Minibinder variants against a Paenibacillus DUF3024 domain-containing protein

The target is a DUF3024 domain-containing protein from Paenibacillus.

Target sequence: MLDEFTKKRLENILQAYIEKKIPKHLNNQIRMVYKFRGNNVTLIEEREPYMGTEWTQYDIAQFRLESNVWKVYWRDSRDKWHWVDYIDPDSNFEKQLQLVDQDNTGVFWG

Starting binder sequence: GMSRPEEPEEKAEYNQRRYAELMEKLAAEDPVLGELYRQIKAKGVPMTHQVLFSLVRLAAALQ

The predicted pose of the binder on its target:
């Protein structure tokens, strides 16, 4: 279970990553956000509305804390999460985030 | 009927199309970015998120 200290630390890491990743002048067209649910952190890309007022969401990756290590998941086109077996579970969240950013296989960002 | 899980390669191709679509939109409104995009596309470089954001930053720096 994520305690408040750990959650705040993760938020600081994610906010810094997002600010560095997305050029500021694109804020009206593409955003990156994150959501916590239990021991899971989901990294989400949003793009400006095409038809309507709602930003469209695209799940990039999910980090699941299991037995004090982070496991990384990718999401298929039918909304199923799959564990990424070439990313070893690791307690270092920053390392897992960096591997998602590198995205050597293209299953996260592309 | 039964469906098969999406293969990682199909997801990667889908993701590249998503970023190519975004680049087309951005390049249509920014001639400097448009020229950089044209050169990259001519070389067959896949439009990944890293390529897109690098080109956007480079175009901004050149203006």
């Amino acid at each position: 279970m994520l305690d408040e200290f750990t959650k705040k630390r993760l938020e600081n890491i994610l906010q810094a990553y997002i600010e560095k990743k997305i050029p500021k002048h694109l804020n009206n067209q593409i955003r990156m956000v994150y959501k916590f649910r239990g021991n899971n952190v989901t990294l989400i890309e949003e793009r400006e509305p095409y038809m309507g007022t709602e930003w469209t969401q695209y799940d990039i990756a999910q980090f699941r804390l299991e037995s004090n290590v982070w496991k990384v998941y990718w999401r298929d086109s039918r909304d199923k999460w799959h564990w990424v077996d070439y990313i070893d579970p690791d307690s270092n969240f920053e390392k897992q985030l960096q591997l998602v950013d590198q995205d050597n296989t293209g299953v996260f960002w592309g | 009927g039964m469906s098969r899980p999406e293969e990682p390669e199909e997801k990667a191709e889908y993701n590249q199309r998503r970023y190519a679509e975004l680049m087309e939109k951005l390049a249509a409104e920014d001639p400097v970015l448009g020229e950089l995009y044209r050169q990259i596309k001519a070389k067959g470089v896949p439009m990944t998120h890293q390529v897109l954001f690098s080109l956007v930053r480079l175009a901004a720096a050149l203006q």

All structures and binding outcomes here are computed, not measured.

Round 1. What R4D+K11F produces is much weaker predicted binding. In the binder's first helix, K11 hydrogen-bonds to target Y58 and the R75 backbone and lies against W74 and V107; phenylalanine, with no side-chain donor, keeps only V107. Binder loop position 4 moves its backbone hydrogen bond from target R78 to S77. Losing the lysine's bonds is a plausible cause, but the two mutations are not separated.

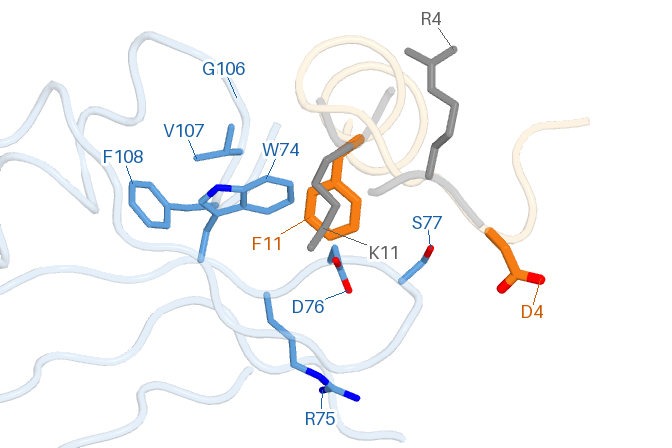
R4D+K11F near target W74, R75, S77 and V107, with old side chains gray, new ones orange and target residues blue. The close-ups each come from a single predicted structure, whose polar contacts are dashed; a bond that most other predictions lack is treated as absent in the text.

Round 2. Once Y14F is introduced, the predicted interaction stays about the same. Without its hydroxyl, this first-helix ring only grazes target Y58, suggesting that the earlier packing contributes little. The starting design remains the parent sequence.

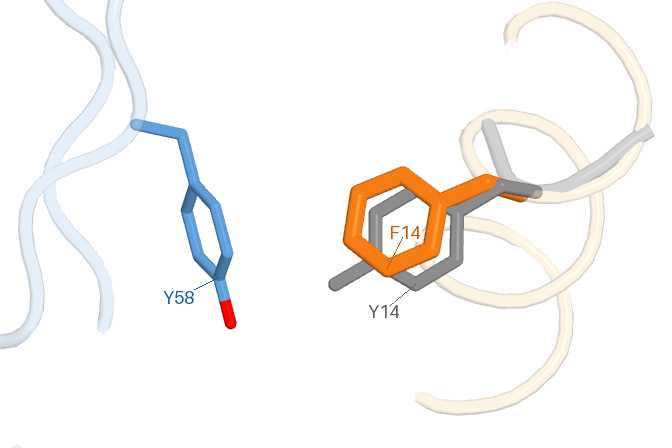
Y14F beside target Y58.

Round 3. The modeled complex suggests that R18K+K25R tightens binding. In the first helix, K18 preserves the arginine's salt bridge to target E45 and its contacts with R47 and Y58. Binder position 25 trades a salt bridge with target E48 for packing against Y50, and binder Q16 now reaches target G110. A smaller cation may sit more easily beside target R47, though either mutation could be responsible. Both enter the parent sequence.

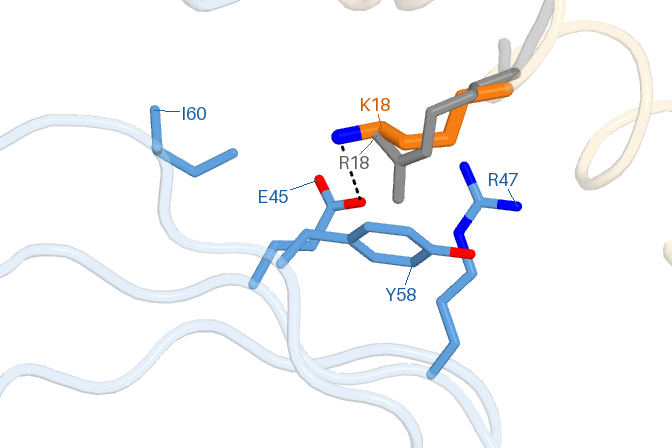
R18K among target E45, R47, Y58 and I60.

Round 4. R4L+F53W gives much weaker predicted binding. Binder position 4 only brushes target R78 before and after. In the third helix, W53 meets the same hydrophobic patch as F53: target I22, P23, L26 and I30. Binder R57 loses its packing against target P23, so the larger ring may crowd its neighbor, but the contacts do not clearly explain so large a drop.

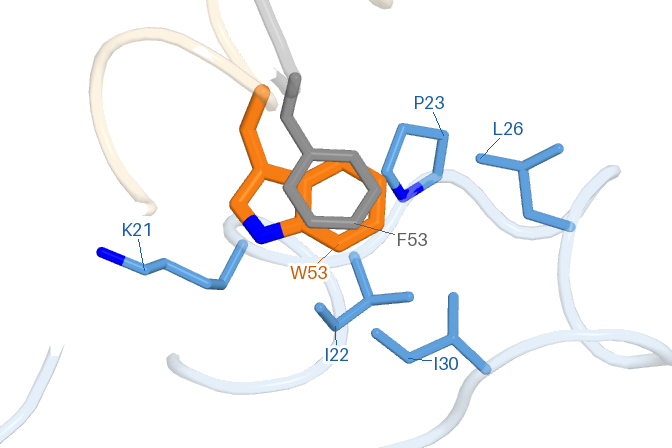
F53W with target I22, P23, L26 and I30.

Round 5. Once Q16A is introduced, the modeled interaction weakens sharply. The first-helix glutamine rests against target G110, whereas alanine finds no lasting contact. The binder shifts on the target, and its E6 loses contact with target D76 and the S77 backbone. The longer side chain probably helps hold the binder in position.

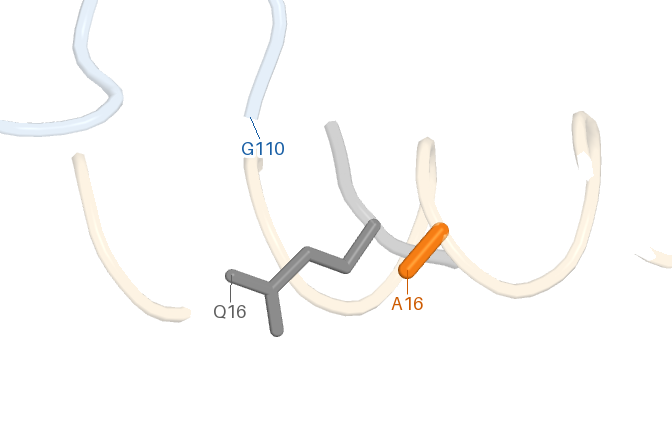
Q16A near target G110.

Round 6. The modeled complex suggests that K11R greatly loosens binding relative to the parent sequence. Arginine keeps the lysine's contacts with target W74, V107 and the R75 backbone. Elsewhere, binder Q16 leaves target G110, and binder H49 switches its backbone hydrogen bond from target W109 to G110. The charge is unchanged, so the bulkier guanidinium group may be disturbing the fit.

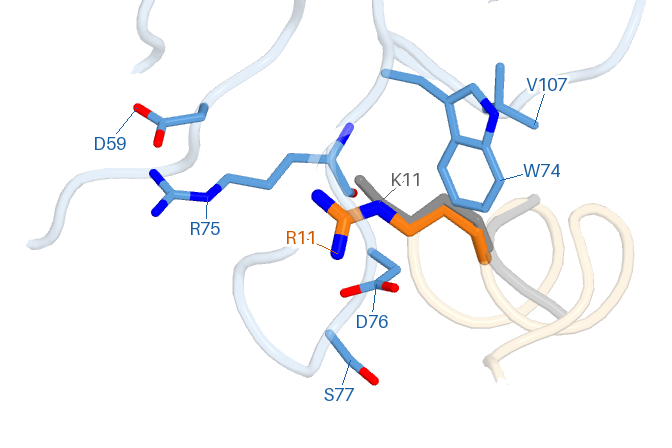
K11R near target W74, R75, D76 and V107.

Round 7. What Y19S produces is tighter predicted binding. The first-helix tyrosine hydrogen-bonds to target E45 and lies against E45 and W109, while serine only skims R47 and W109. Binder H49 now bonds to target E45, and binder L22 and L26 gain contact with target I30 and Q29, respectively. Removing the ring may let these neighbors settle closer. Y19S joins R18K+K25R in the parent sequence.

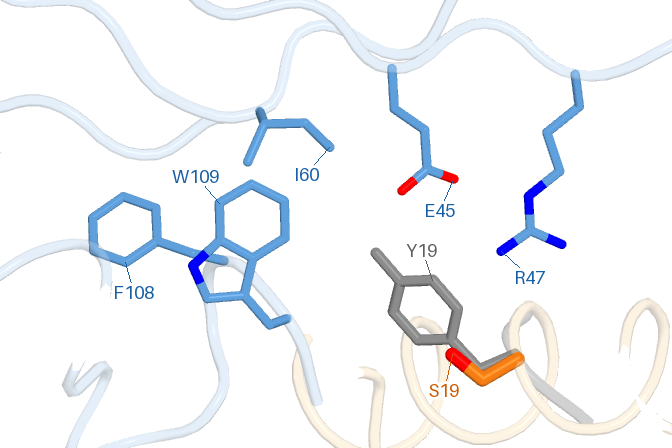
Y19S with target E45, R47 and W109.

Round 8. With K11G in place, the predicted interaction weakens. Glycine gives up the packing against target W74, D76 and V107 and the bond to the R75 backbone, leaving only glancing contacts. Binder K18 also loses its salt bridge to target E45. The missing side chain probably matters, and glycine may also destabilize the helix.

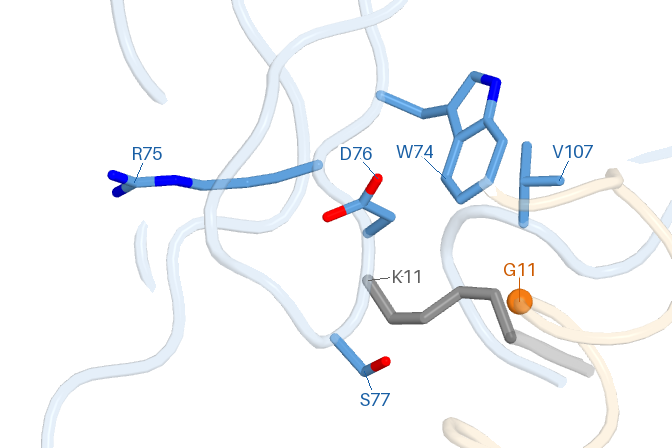
K11G near target W74, R75, D76 and V107.

Round 9. The modeled complex suggests that F53L leaves binding about unchanged. Leucine touches target K21 and P23 in place of the ring's broader patch. Binder K18 loses its salt bridge to target E45, while binder R25 gains one to target E48, so the changes may offset each other. The parent sequence keeps F53.

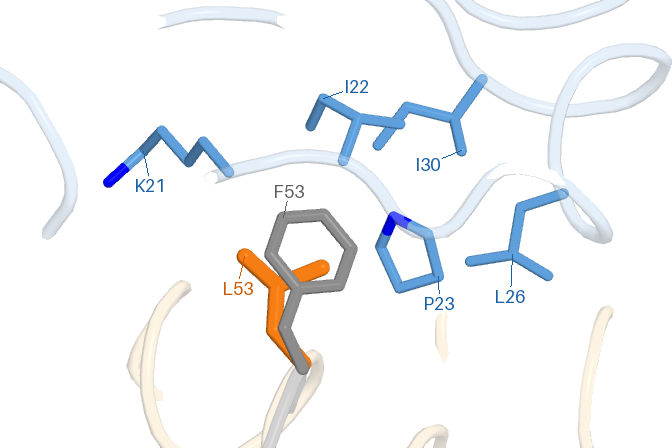
F53L with target K21, I22, P23, L26 and I30.

Round 10. P5E yields essentially unaltered predicted binding. The binder's loop proline hardly reaches target R78; glutamate forms a salt bridge with target K80 but also approaches the negatively charged D76. Attraction and repulsion may cancel, and the mutation is not kept.

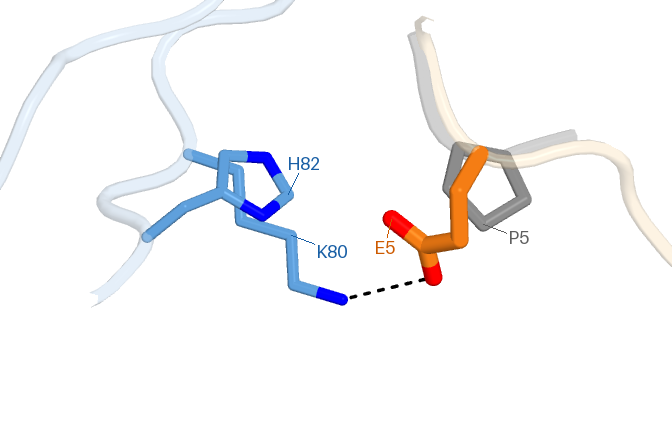
P5E near target K80 and H82.

Round 11. Once A12Y is introduced, the computed interaction weakens greatly. The first-helix alanine sits against target G106. Tyrosine extends to G110 as well, while binder Q16 loses that contact and binder H49 loses its backbone bond to target W109. The ring appears to take up space that its neighbors need.

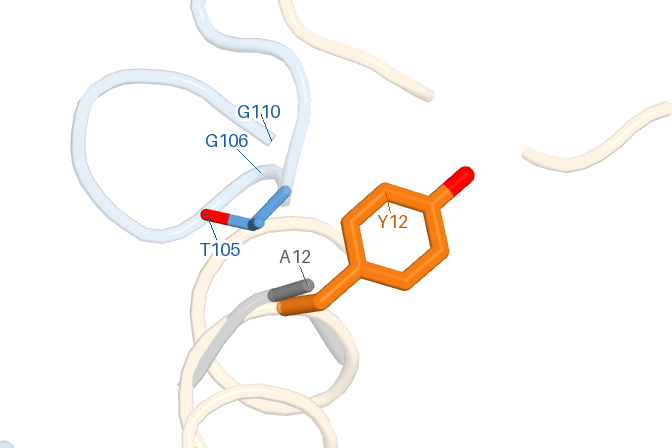
A12Y beside target T105, G106 and G110.

Round 12. The modeled complex suggests that Y14M makes little difference to binding. In the current parent sequence, Y14 leans on target S77, which methionine scarcely reaches. As with Y14F, the tyrosine's contact seems dispensable, but replacing it offers no clear gain, so Y14 stays.

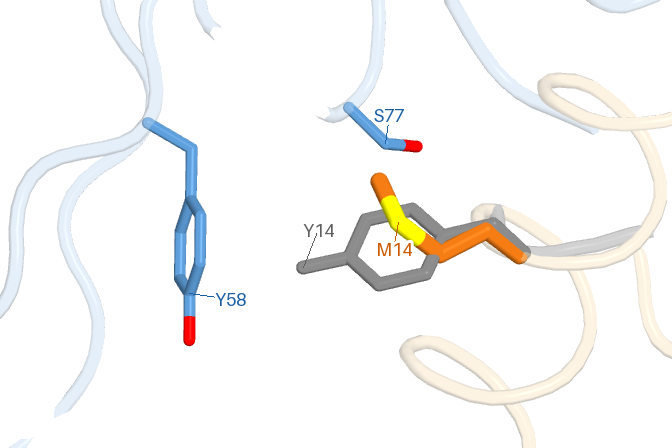
Y14M with target Y58 and S77.

Round 13. What K11R+H49Q produces is weaker predicted binding. Binder R11 retains the lysine's partners, and Q49, in the third helix, retains the histidine's hydrogen bonds to target E45 and the W109 backbone. Binder E6 and Y14 both lose packing against target S77. Round 6 makes K11R the likelier cause, although the parent sequence has since changed and the effect of H49Q is not isolated.

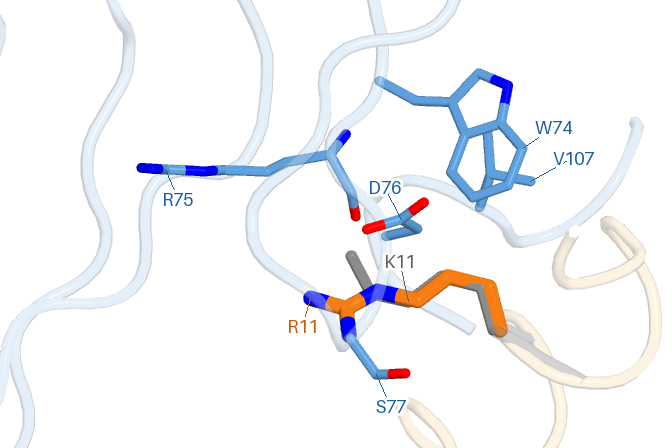
K11R among target W74, R75, D76, S77 and V107.

Round 14. Once Y14T+R57W is introduced, the predicted interaction weakens. Threonine largely withdraws from target S77. In the third helix, W57 keeps the arginine's hydrogen bonds to the target K20 and K21 backbone and its contact with P23, and adds packing against K21. Binder K18 loses its salt bridge to target E45, but that also happens with F53L at no evident cost. Tolerance of other changes at position 14 points toward R57W, though threonine's poor fit in helices could also contribute.

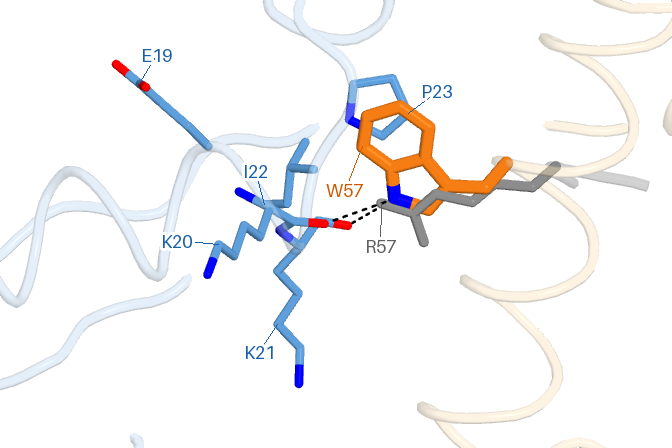
R57W beside target K20, K21 and P23.

Round 15. The modeled complex suggests that E6K+Y14M loosens binding. Binder loop residue E6 lies against target D76 and S77 and hydrogen-bonds to both the side chain and backbone of S77; lysine holds none of these contacts. Binder M14 again only grazes target S77. Since Y14M alone is about neutral in this parent sequence, E6K is the likely cause. The glutamate's hydrogen bonds seem to outweigh any repulsion from target D76.

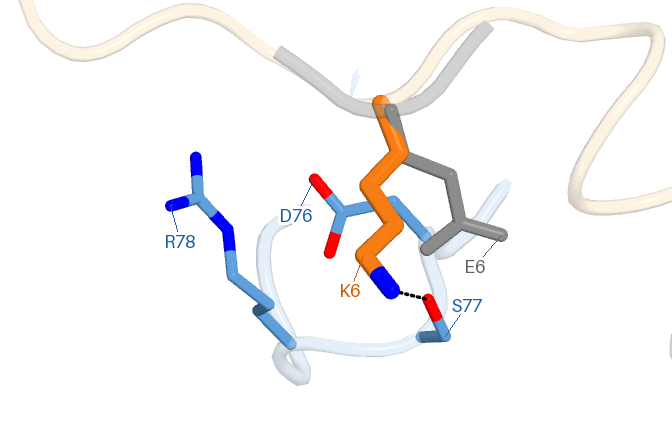
E6K near target D76, S77 and R78.

Round 16. K18Y leaves predicted binding about the same. Tyrosine gives up the salt bridge to target E45 and the contact with Y58, and lies against I30 and R47. It also removes a positive charge from beside target R47, which together with the new packing may compensate. The mutation is not carried forward.

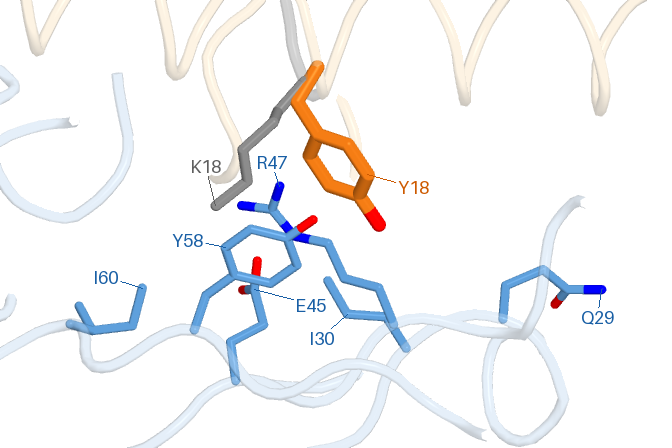
K18Y among target I30, E45, R47 and Y58.

The best design overall is R18K+Y19S+K25R, predicted to bind much more tightly than the starting binder.

Final binder sequence: GMSRPEEPEEKAEYNQRKSAELMERLAAEDPVLGELYRQIKAKGVPMTHQVLFSLVRLAAALQ

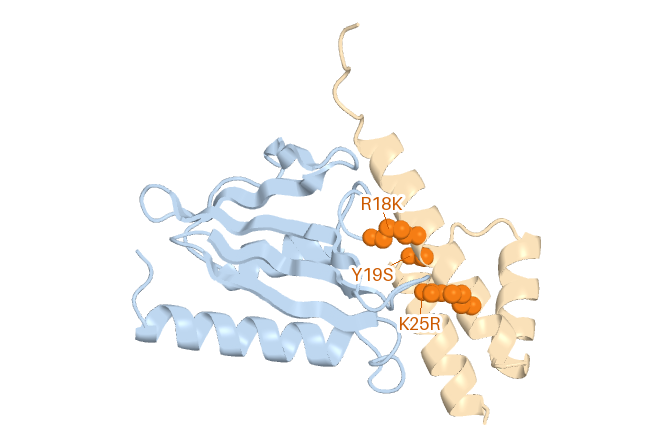
The whole final complex, with the target pale blue, the binder pale orange and the side chains of R18K+Y19S+K25R as orange spheres.

The predictions favor a binder whose first helix fits closely against the target loop from G106 to G110. On the binder, that means a small A12, N15 to hydrogen-bond with the loop's backbone, and Q16 to reach its end. Lysine is preferred at binder position 11, where it lies along target W74 and V107 and bonds to the R75 backbone. Nearby, binder E6 supplies hydrogen-bond acceptors for target S77.

Around target E45 and R47, the predictions favor a small serine over tyrosine at binder position 19, with binder H49 bonding to target E45 and W109. Binder K18 and R25 are favored as a pair, although position 18 also accepts tyrosine. Near target P23, binder position 53 suits a moderately sized hydrophobic residue, phenylalanine or leucine, while binder R57 bonds to the backbone of target K20 and K21. Binder positions 5 and 14 tolerate some variation.

The changes to avoid in the binder, by these predictions, are arginine or glycine at 11, a bulky ring at 12, shortening Q16 to alanine and, most likely, reversing the charge at 6. Phenylalanine at 11 and tryptophan at 53 or 57 are also suspect, though each appears only alongside another mutation.